The target is the bacterial ribonuclease P protein component.

Target sequence: MLLVSTIKSSREIDAVFRSAQRSAQPSVIVLASRTPDGRGPEGRVAFVAGKKTGNAVRRNRSKRVLREAVRRTGGPWGGYDIVVIARANTHSATPEGLDHELRRALARLGVAGEPA

Starting nanobody, numbered sequentially rather than by an antibody scheme: QVQLVESGGGLVQPGGSLRLSCAASGSDSDVSLRGWYRQAPGKQRELVAHILNEDYINYADSVKGRFTISRDNAKNTVYLQMNSLKPEDTAVYYCNEKDLSIDGGYGRRPEEYTSWGQGTQVTVSS

Modelled complex:
């Protein structure tokens, strides 16, 4: 698995889930929170799958699809800790559709500019 | 509205085991974070464990290796298997669900997307 700079601590991940703004798109959910002071400028991204994404094979495929979408859209994003969550239909979404959803979610969360 | 019902608490001797259950009804979100928190007398509520699926589970350091959280999606139920119980595990245990399919944060209050059970007492004493 190629690691985009990852959130490693369960405490840090829990803090994101407690405090982050969220944008739910049809095929992906994005959580964003500002990086803590003193940790440097690099953003971090974690990839997780929801309960209805299927067995381990489908879950891993969904995470891989989302990892590629993050790469295509320019992540990680400096100053932000991001959690990207696969939904039940992530594995069947087109790359173009996922990129659009991801850009829209990031714009709504103030991580990136509004899509055209 | 999600309704959460905990069960399985009780009195147990040190070194013993208990299994907590949390059945949920009223919601069918495809992405929900389920968890257990606990609150001992005079202390703040603290995370014990949370689970999104089999591949995404986090534990508090104080319970790691002794407690196991699991999820049965068919029954919409989350379990906490508590082994090697210690007196310091004595607390009211609350189950929790956070519906991640609801936009949250900016201008929204946590109670709009978070549900809590009423709690179940776990007492570990000789």

Every structure and binding outcome described here was predicted by computation, not measured.

The first variant, E54W, replaced a CDR2 glutamate that formed a salt bridge with target R59. The mutation was predicted to be neutral, and the starting design remained the reference. Tryptophan only grazed R59, suggesting that this salt bridge was dispensable.

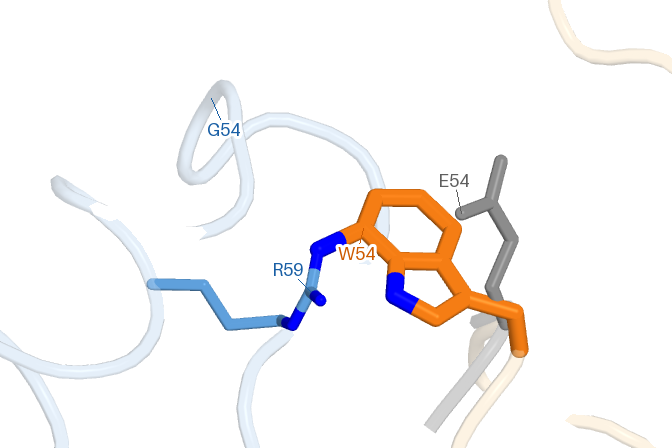
E54W near target G54 and R59, with the old side chain in gray, the new in orange and target residues in blue. Here and below, any dashes link polar atoms that lie close in one sampled model; the text counts only contacts that most of the models share.

L33A/E54Q altered the same glutamate together with L33 in CDR1, which rested against target F17. This variant came out behind in the prediction and was dropped. It could not be placed reliably on the target, so its contacts were unknown. Since position 54 had tolerated losing its charge, the shortened hydrophobic side chain at 33 was the likelier cause, though it was not tested alone.

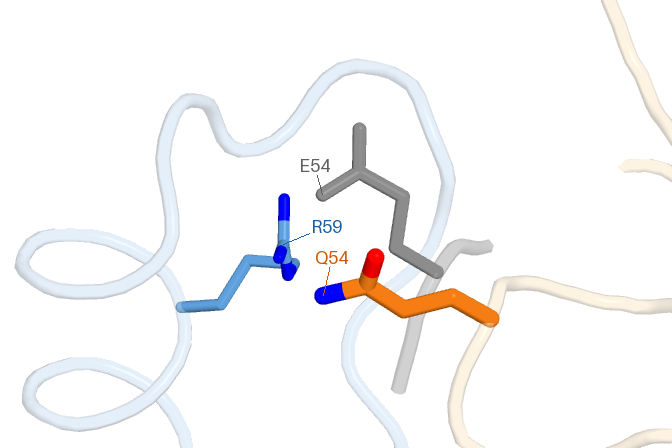
E54Q beside target R59.

E54Y/D103N removed two acidic groups: E54, paired with target R59, and D103 in CDR3, which touched target S23, hydrogen-bonded to the A24 backbone and formed a salt bridge with R108. Predicted binding was about the same, and the reference stood. Y54 found no stable partner, while N103 kept the bond to target A24. Apparently neither salt bridge was essential.

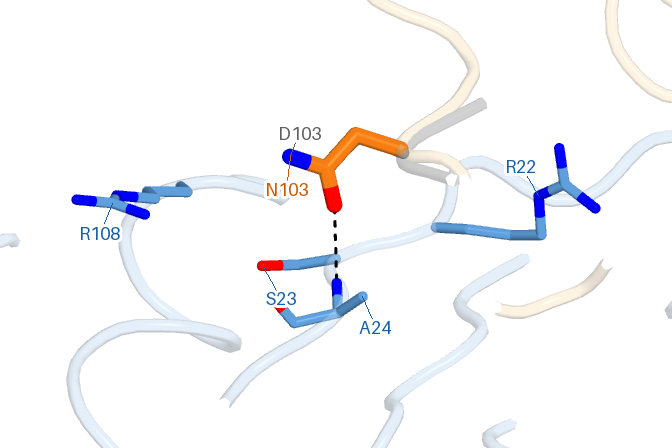
D103N with target R22, S23, A24 and R108.

D103Q changed only the aspartate that contacted target S23, A24 and R108. It was predicted to be neutral and was not retained. Glutamine stayed against target S23 and hydrogen-bonded to the R22 backbone instead, so an uncharged polar group seemed sufficient here.

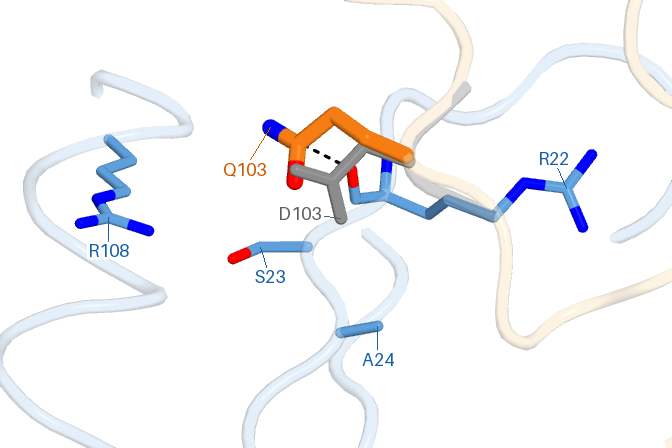
D103Q with target R22, S23, A24 and R108.

S101T added a methyl group to a CDR3 serine that only brushed target A24, I29 and R87. The variant was predicted to bind more tightly and became the reference. Threonine settled against target R87, and elsewhere binder Y37 gained a hydrogen bond to target D14. The methyl may have filled a small gap, although the distant adjustments could also have contributed.

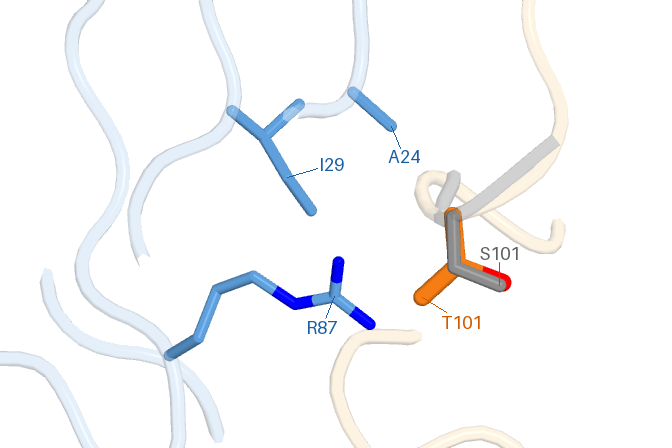
S101T among target A24, I29 and R87.

I102A shortened the next CDR3 residue, whose backbone hydrogen-bonded to target R22. Predicted to be deleterious, the mutation was discarded. The hydrogen bond survived, so the local contacts did not explain the result. Contacts shifted around CDR2, and the branched isoleucine may have helped maintain the loop's shape and the binder's orientation.

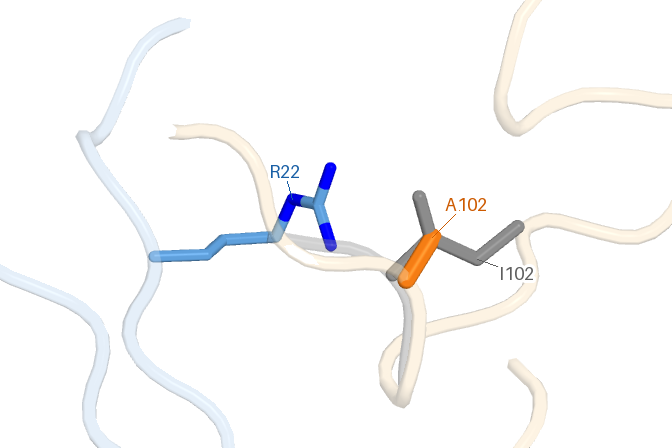
I102A beside target R22.

N58Y put an aromatic ring in place of a CDR2 asparagine that lay against target I13. It came out ahead in the prediction and joined S101T in the reference. Tyrosine contacted target S10 and D14, while binder D55 gained contacts with target V48 and the A49 backbone. The broad ring probably covered this helical surface better than asparagine could.

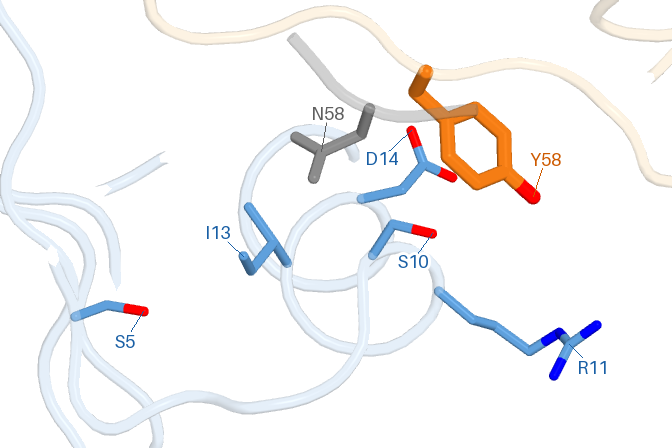
N58Y with target S5, S10, R11, I13 and D14.

E54D shortened the glutamate that leaned on target R59 and paired with its charge. The prediction was essentially unchanged, and the reference kept E54. Aspartate made both of the same interactions, in keeping with a position that tolerated very different side chains.

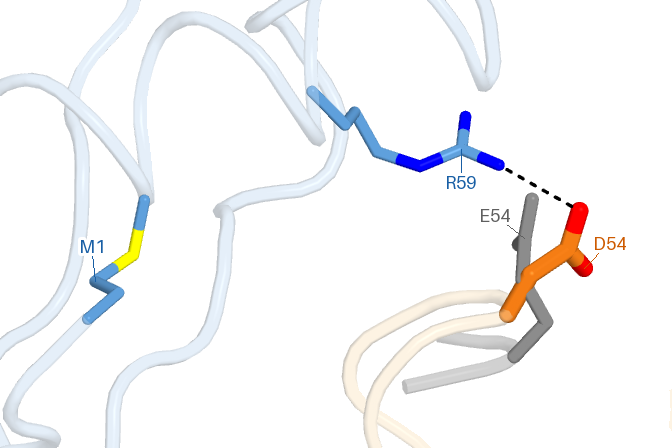
E54D near target M1 and R59.

V31P/H50S changed a CDR1 valine nestled against target I29 and I85, and a CDR2 histidine in marginal contact with target D14. The pair was predicted to bind more weakly and was set aside. Proline kept the valine's partners, and serine hydrogen-bonded to D14. However, binder D30 lost its bonds to target R87 and A88, and binder N53 lost its bond to the target A49 backbone. Proline's restricted backbone may have distorted CDR1, but the two mutations were not separated.

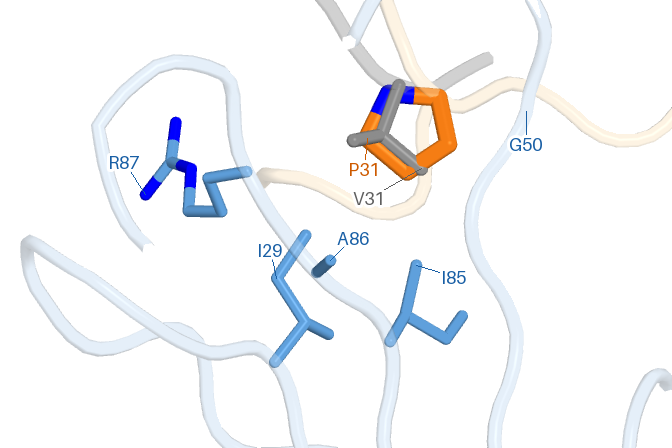
V31P with target I29, G50, I85, A86 and R87.

D55N neutralized a CDR2 aspartate that touched target V48, hydrogen-bonded to the A49 backbone and formed a salt bridge with K63. The mutation was predicted to be deleterious, so D55 stayed. Despite its similar size, asparagine held no lasting contact with the target. The charge probably anchored this residue, in contrast to the dispensable charge at neighboring position 54.

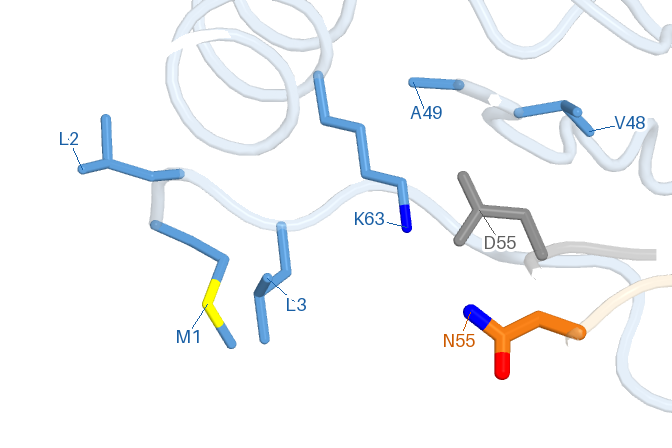
D55N with target residues including V48, A49 and K63.

K98I/T101S replaced a CDR3 lysine lying near the similarly charged target R22, and returned T101, which contacted target R87, to serine. This variant came out ahead in the prediction, and both mutations entered the reference. I98 made only glancing contact with R22, S101 again brushed its old neighbors, and binder H50 gained contacts with target D14 and R18. Because threonine had earlier been favored at 101, relief of charge repulsion at 98 was the more plausible explanation, though K98I was never tried alone.

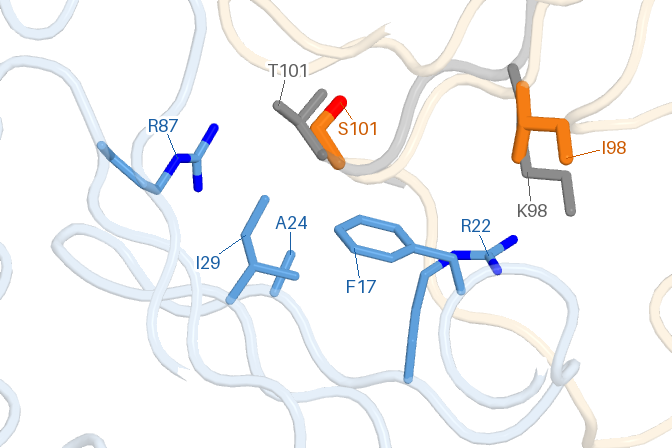
K98I/T101S with target F17, R22, A24, I29 and R87.

L52Y/G104K enlarged a CDR2 leucine that sat against target F17 and V48, and a CDR3 glycine that shared a backbone hydrogen bond with target R22. Weaker binding was predicted, and neither mutation was kept. Y52 touched target V48 and G50 but no longer F17, while K104 preserved the backbone bond and also reached target R18 and A20. In CDR1, D30 lost its packing with target K52, and V31 with I85. Either larger side chain might have displaced the binder enough to outweigh the added contacts.

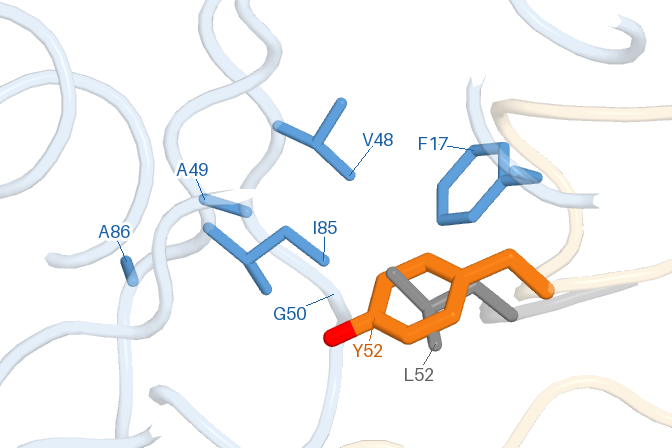
L52Y among target F17, V48, A49, G50, I85 and A86.

Y56F/L100I made two conservative substitutions. Y56 in CDR2 lay against target I13, D14 and F17 and hydrogen-bonded to D14, while L100 in CDR3 contacted target F17 and R22. The variant was predicted to bind far more weakly and was rejected. F56, lacking the hydroxyl, touched target I13 and V48, and I100 kept only target R22. Both had lost F17, as had binder L33. Disruption of this hydrophobic cluster, along with the missing hydrogen bond, probably explained the large effect, though each mutation's share was unknown.

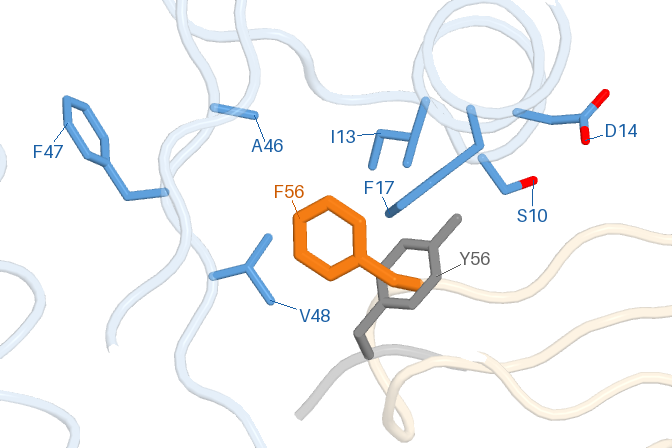
Y56F with target residues including I13, D14, F17 and V48.

N53S/E112D changed a CDR2 asparagine that hydrogen-bonded to the backbone of target A49 and G50, and a CDR3 glutamate without a consistent target partner. The combination was predicted to be beneficial and became the reference. Serine kept the bond to A49 and fitted against target G50 and K51, while D112 remained unengaged. Binder D30 gained hydrogen bonds to the backbone of target K51 and A88. A smaller residue at 53 may have let the loops seat more closely, although an indirect effect of E112D could not be excluded.

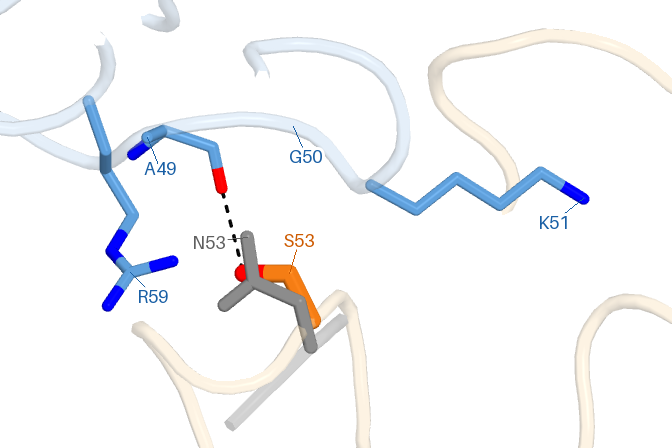
N53S with target A49, G50, K51 and R59.

S53R placed a long, positive side chain where serine met target A49, G50 and K51. It came out behind in the prediction, and serine was retained. Arginine bonded to the target A86 backbone instead, and binder D30 lost contacts with target K51, K52 and A88. Its bulk and charge both seemed poorly suited to a close approach to this lysine-bearing loop.

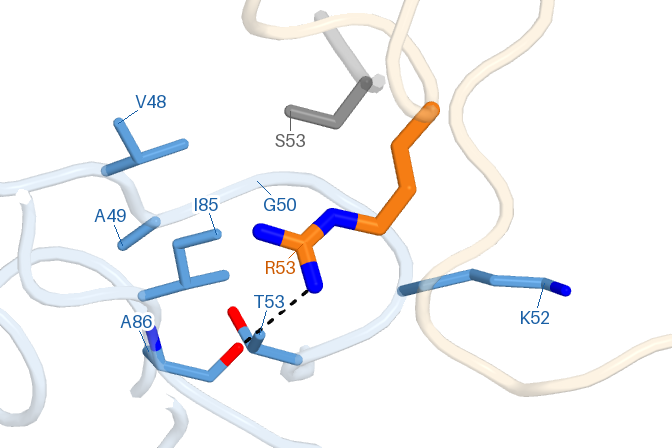
S53R with target residues including A49, G50, K52 and A86.

The best design carried N53S/N58Y/K98I/E112D, with position 101 back at its original serine. It came out far ahead of the starting nanobody in the prediction, and its interface was modelled with confidence.

Final sequence: QVQLVESGGGLVQPGGSLRLSCAASGSDSDVSLRGWYRQAPGKQRELVAHILSEDYIYYADSVKGRFTISRDNAKNTVYLQMNSLKPEDTAVYYCNEIDLSIDGGYGRRPEDYTSWGQGTQVTVSS

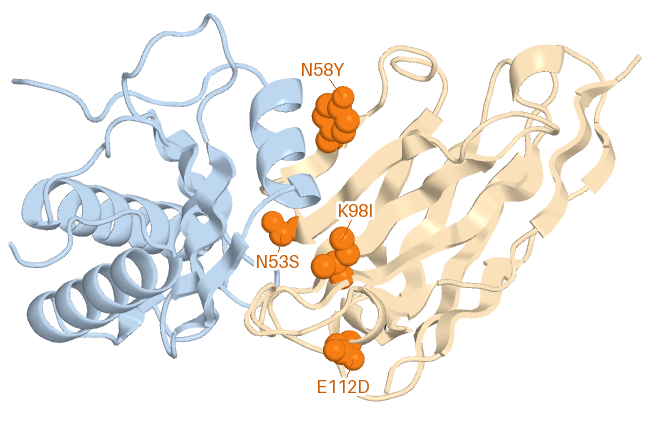
The final complex, with the target in pale blue, the binder in pale orange and side chains that differ from the start as orange spheres.

Overall, the predictions favored a binder that surrounded target F17 with hydrophobic side chains, here L33, L52, Y56 and L100. Tyrosine suited binder positions 56 and 58 along the target helix, with Y56 also hydrogen-bonding to target D14. The favored designs had a small polar residue at 53, an aspartate at 55 facing target K63, an uncharged residue at 98 near target R22, and isoleucine rather than alanine at 102. They also kept binder D30 engaged with the target loops around K52 and R87. Binder positions 54 and 103 were more forgiving, despite their salt bridges. The predictions argued against neutralizing D55, placing a bulky positive residue at 53 and, above all, combining mutations that stripped contacts from target F17 and D14.